# Substitutions in a minibinder against a DinB-like domain

The target is a DinB-like domain-containing protein from Bacteroidota.

Target sequence: MQATIEHLEKIIQNYYRRMESIPEEEYARKPRPDKWSKKEIIGHLIDSAQNNIRRFIVTQYEDLPHIGYVQDPWVAFSDYQHAPSGELVVLWRLLNRQIVRILSGIGPETALRKCIMANGKEYTIEWMAADYCNHLLHHLHQVLELDPIAYP

Starting binder sequence: SEEEEYEEIVERAADYVMYEVPNPKYEKKVKKALRKIVKKLRKEGASLEEVKIALEYLAFQVRDGGDEGVKKLLEAVEDDDLSAFELPLSR

Folding the sequences together gives this model.
């Protein structure tokens, strides 16, 4: 778990200012009607943060909770296109700082507790936290137009 | 073994694809499709690391589409045409 926590801290530290520097017009541009704008991608990361906070917390006090979500309705009903990008970037940063705080309080035994996803499979908190960081990196590289990398 | 390493890449990519997808019936088809993509990339000269990067990047693109993303992946492999997806190893 500690390696994942340090990884998330570095992601927040390394990417926040680059995200702030993207102009509003670039954030809002939809490349095609069936593709998210960069702003909607940041919105998706906000949705991911919120849903994973729920997974990280509930899995500590319930045995095998069933916690999934459906990403397209979340982005659609949140209407990120009409929110200022600066507010979304701040929200993203603050939610991830909270995730760091939550994960930092999880001991090694608790990190092995499992959640059941919509696919019917069990995943440990430790696995979910690592996936959270890799999914986050994927989309940040998409938004910032950086090359893909192999995930840890 | 090298073949075990490629299978581990397939298994991990399949986990990324299926993680948020509510329909588990696609998992076997997804793994089969990913194995075909691995074979294609290896035939084109991709290294183990290049295959890993490409498959994980593809997996997250598919995951973004949910069930529809999975259907698009399966169709693309059936048609032998991955042009709808971004692959970092396009040569």

All structures and binding effects here are computed predictions that experiments have yet to confirm.

## 1. Y57L

The first candidate puts leucine in place of Y57, which sits on binder helix 3 against the target's H138 and P148. The Y57L variant is predicted to perform worse than the parent sequence, here the starting design. Leucine still reaches P148 but loses H138, and may fit this surface less well than a flat ring.

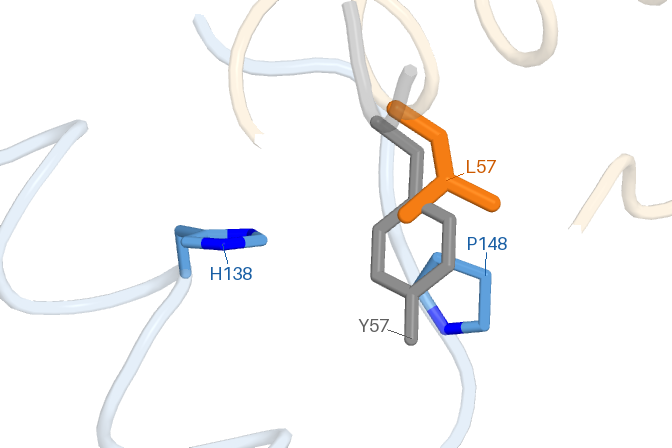
Y57L beside target H138 and P148, with the old side chain gray, the new one orange and target residues blue. Here and below, any dashes link polar atoms that lie close in one sampled model; the text follows the consensus of the predictions, so the two can differ.

## 2. E56F

Next door, binder E56 lies against target Y151 and hydrogen-bonds to its backbone. Comparing E56F with the parent sequence gives the parent a large predicted advantage in binding. The variant cannot be placed reliably on the target, which suggests that a hydrophobic ring is a poor replacement for the carboxylate.

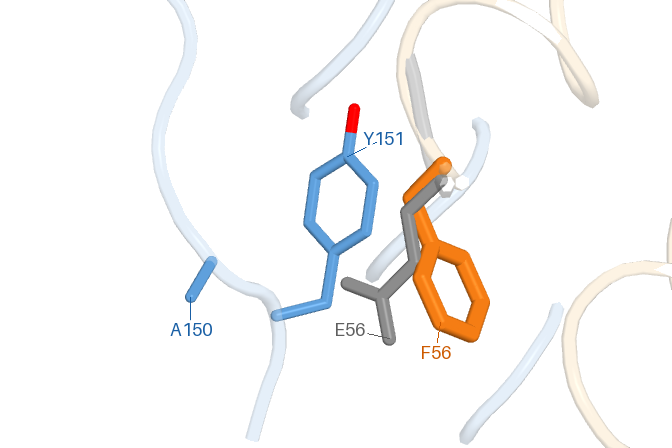
E56F laid onto the parent's pose, near target A150 and Y151.

## 3. V21L, D64L and G66V

The binder is altered by V21L and G66V in loops and D64L on helix 3. Its V21 grazes target A118 and N119, G66 has no lasting contact, and D64 hydrogen-bonds to target H139 and, through its own backbone, to Q71. The modelled grip is thereby greatly loosened, and no dependable complex emerges. Losing the polar D64 may matter, but the substitutions cannot be separated.

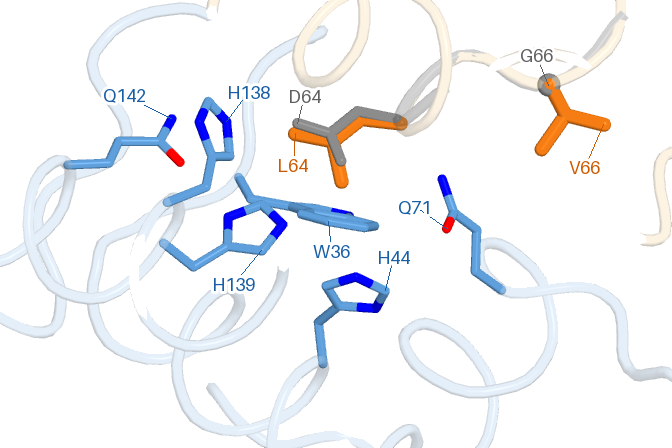
D64L and G66V laid onto the parent's pose, with target residues including Q71, H138 and H139.

## 4. D15V, M18S and Y19N

On binder helix 1, D15 forms a salt bridge with target K121 and touches W127, while the M18 backbone bonds to target N119. Binder Y19 hydrogen-bonds to target R55 and nestles among M117, Y123, W127 and D131. Together, D15V, M18S and Y19N are expected to make binding far worse. The binding mode becomes uncertain, plausibly because a charge pair and much nonpolar surface disappear at once.

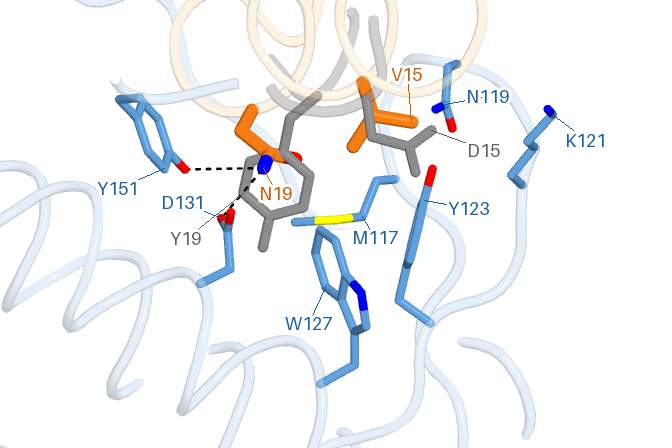
Y19N and D15V, with target residues including M117, K121, Y123 and W127.

## 5. E56V

Valine now replaces binder E56, the glutamate bonded to the backbone of target Y151. Against the target, the E56V variant is computed to perform far worse than the parent sequence, with no trustworthy placement. Both a large and a small hydrophobe fare badly, pointing to lost polarity or charge more than size.

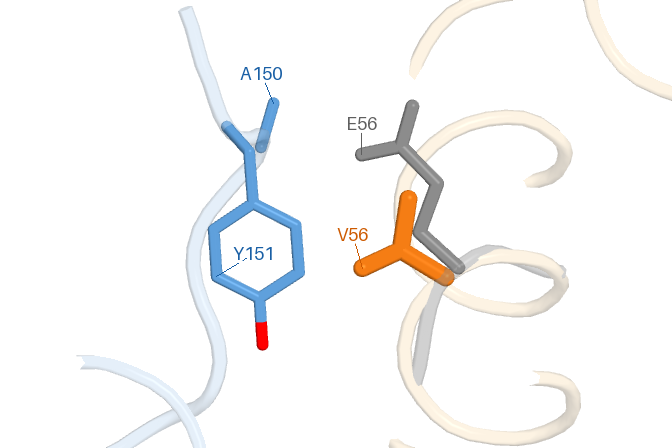
E56V laid onto the parent's pose, near target A150 and Y151.

## 6. E56D

This candidate shortens the same glutamate beside target Y151 by one methylene, keeping its charge. Between E56D and the parent sequence, predicted binding strongly favors the variant, which becomes the new parent.

Binder D56 rests against Y151 without the backbone hydrogen bond, so that bond appears dispensable. Binder D64 gains a hydrogen bond to target H138, while binder K52, Y57 and R63 lose packing against target A150, H138 and H135, respectively. A shorter acid may let helix 3 seat better, though the contacts hardly explain so large a gain.

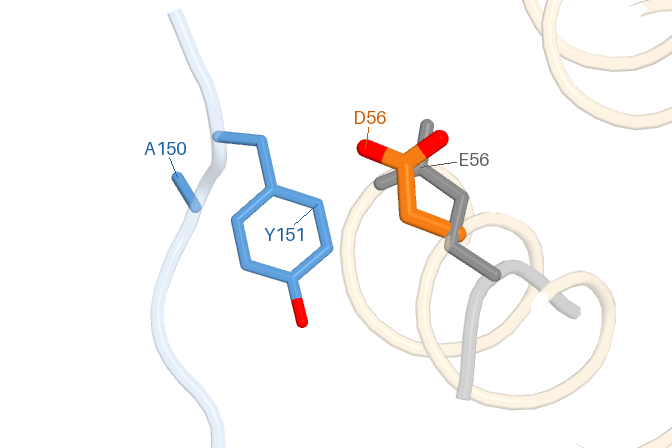
E56D beside target A150 and Y151.

## 7. E27R

The binder is altered by E27R, reversing a charge on helix 2 that pairs with target K121. Its predicted hold is much weakened. Arginine still touches K121, but the salt bridge gives way to neighboring positive charges, which probably repel. Binder K52 also loses a hydrogen bond to the target's Y151 backbone.

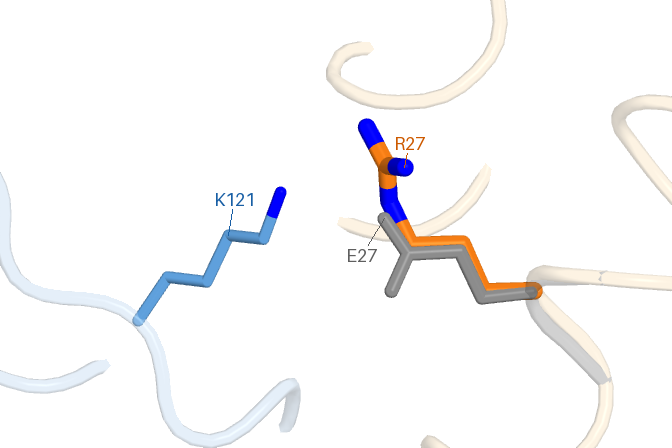
E27R near target K121, with the old binder laid onto the new pose.

## 8. Y57H

Histidine replaces binder Y57, which in the current parent packs only against target P148. In the prediction, Y57H makes the binder bind better, and it is carried forward.

H57 keeps P148, adds target Y151 and hydrogen-bonds to the target's I149 backbone. Elsewhere, binder E27 gains packing against target K121. The imidazole seems to offer what leucine could not: a flat ring with a polar nitrogen within reach of the loop's backbone.

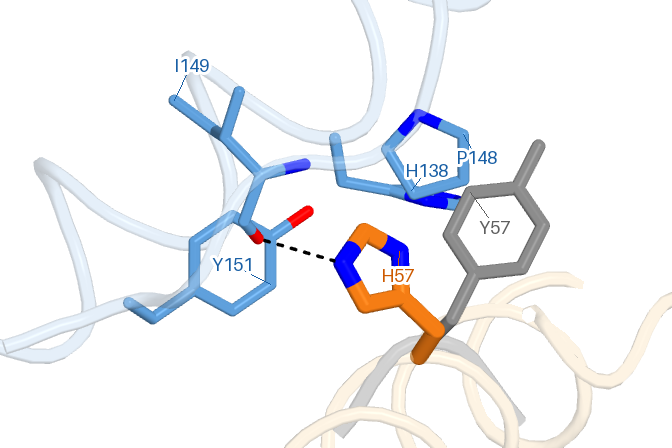
Y57H among target H138, P148, I149 and Y151.

## 9. Y16K, I53M and D79R

Binder Y16, on helix 1, touches target W127 and hydrogen-bonds to N134. Binder I53, on helix 3, meets target A150, and D79, on helix 4, makes no persistent contact. The variant with Y16K, I53M and D79R is predicted to outperform the parent sequence, so all three are kept.

K16 forms a salt bridge with target D131, M53 lies along target P148, I149 and A150, and R79 remains unengaged. The binder's D15 backbone and Y19 gain hydrogen bonds to target Y123 and N52, respectively, and its M18 settles against target K121. Binder K52 loses its bond to the target's Y151 backbone, and D64 its packing against target H138. The new charge pair and the flexible methionine could both help, but neither is tested alone.

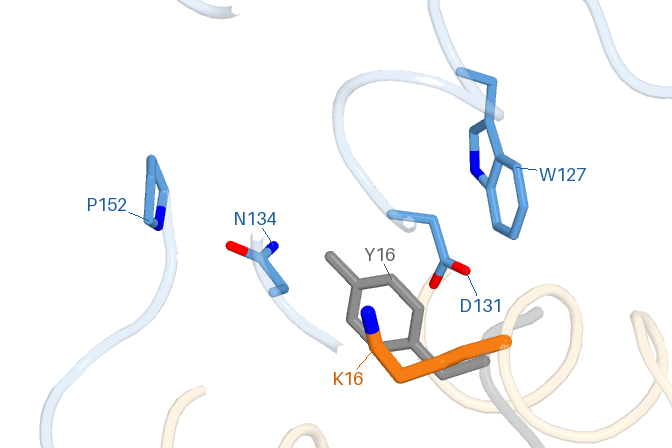
Y16K with target W127, D131, N134 and P152.

## 10. H57S

Serine replaces binder H57, which contacts target P148, Y151 and the I149 backbone. With H57S set against the parent sequence, the computed advantage lies heavily with the parent. Serine loses those contacts and only brushes target H138, while binder D64 trades its hydrogen bonds to target Q71 and H138 for one to H139. Polarity without the ring's reach is apparently insufficient.

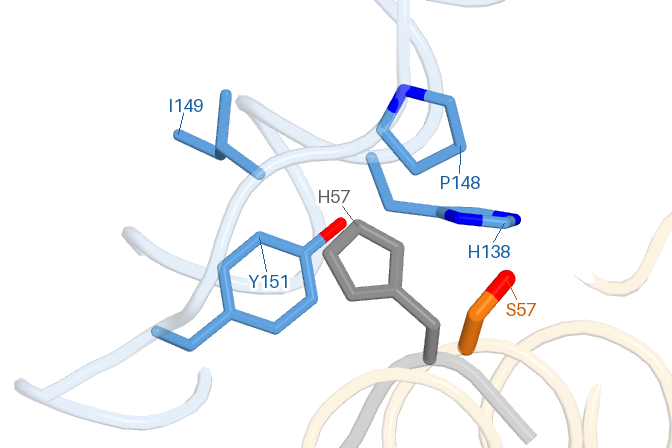
H57S with target H138, P148, I149 and Y151.

## 11. I9L, P22D and P88V

This candidate combines I9L on helix 1 with P22D and P88V in loops. Binder I9 has no regular target partner, P22 skims target A118 and N119, and P88 leans on target P148. The binder's modelled grip becomes far looser.

L9 stays unengaged, D22 skims A118 and V88 keeps P148, but the binder shifts. Its K16 leaves target D131 for Y151 and P152, and its R12 and D15 lose hydrogen bonds to target P152 and Y123, respectively. Removing prolines may relax loops that position the helices, though no single substitution can be blamed.

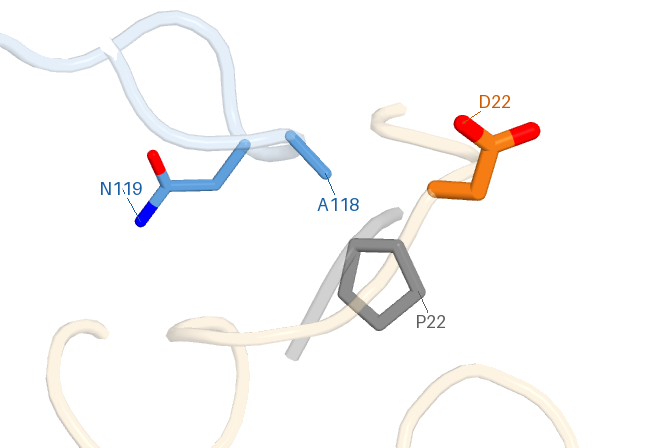
P22D beside target A118 and N119.

## 12. Y19E, E27L and F60L

Binder Y19 fills the target patch around M117, Y123, W127 and M128, and E27 pairs with target K121. Binder F60, on helix 3, lies against target N134, H135, H138 and Y151. Y19E, E27L and F60L together are predicted to make binding much worse, leaving no credible docked arrangement. A charge in a largely nonpolar patch, a lost salt bridge and a missing ring could each contribute.

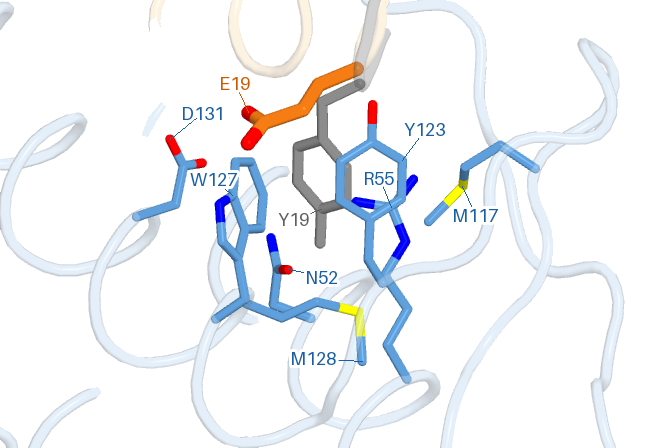
Y19E laid onto the parent's pose, with target residues including R55, M117, Y123 and W127.

## 13. Y19M

Methionine replaces binder Y19, which both fills that patch and hydrogen-bonds to target N52 and R55. The Y19M variant is expected to perform on par with the parent sequence, which is retained.

M19 loses target N52, R55 and D131 but keeps M117, Y123, W127 and M128, including its own backbone bond to Y123. Binder K16 gains packing against target W127, and D64 a hydrogen bond to target H139. Hydrophobic filling seems to matter more than the hydroxyl, although these gains may compensate.

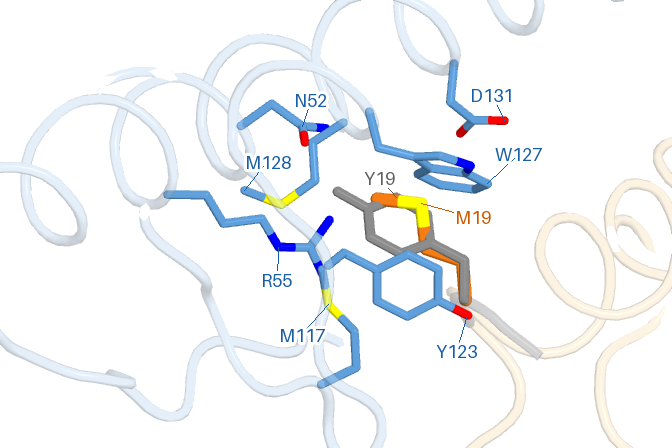
Y19M among target residues including N52, R55, Y123, W127 and M128.

## 14. F60N

A small amide replaces binder F60, the ring spanning target N134, H135, H138 and Y151. For F60N versus the parent sequence, the parent leads in predicted binding by a wide margin.

Asparagine retains only H138. Binder R63 gains contact with target H135, and D64 with target H44 and H135, but binder D15, K16 and M18 lose interactions, including the salt bridge to target D131. The phenyl ring probably helps seat both helices.

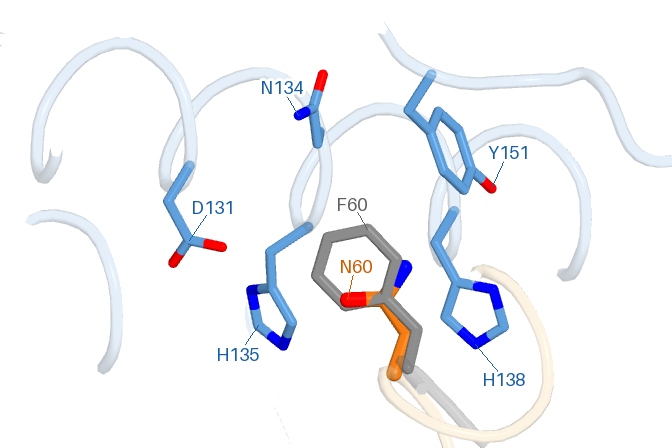
F60N with target D131, N134, H135, H138 and Y151.

## 15. E20T

The binder is altered by E20T, at a helix 1 glutamate that forms a salt bridge with target R55. Its computed grip is sharply loosened, and the parent sequence stays. No reliable complex is found, suggesting that this charge pair, which short, neutral threonine cannot make, helps orient the binder.

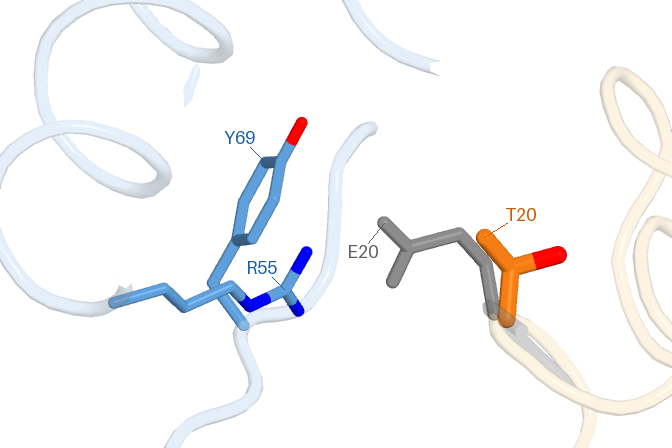
E20T laid onto the parent's pose, near target R55 and Y69.

## What the target wants from a binder

The best design carries Y16K, I53M, E56D, Y57H and D79R. It is predicted to bind far better than the start, with a confidently modelled interface.

Final binder sequence: SEEEEYEEIVERAADKVMYEVPNPKYEKKVKKALRKIVKKLRKEGASLEEVKMALDHLAFQVRDGGDEGVKKLLEAVERDDLSAFELPLSR

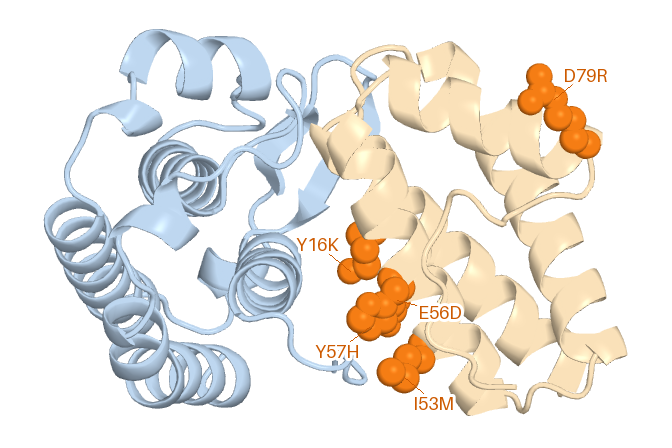
The final complex, with the target pale blue, the binder pale orange and side chains that differ from the start as orange spheres.

On binder helices 1 and 2, the predictions favor a large, mostly nonpolar residue at 19, either tyrosine or methionine, against target M117, Y123, W127 and M128. Complementary charges surround it. Single substitutions support acids at binder 20 and 27, facing target R55 and K121, whereas binder D15 and K16, facing target K121 and D131, are tested only in combinations.

On helix 3, they favor aspartate at 56 beside target Y151, histidine at 57 to reach the target's I149 backbone, and phenylalanine at 60 against target H135 and H138. Methionine at 53 and aspartate at 64 have less direct support.

The predictions argue against hydrophobes at binder 56, giving up the rings at 57 or 60, removing the acid at 20 and placing a positive charge at 27. More tentatively, they favor keeping the loop prolines at 22 and 88.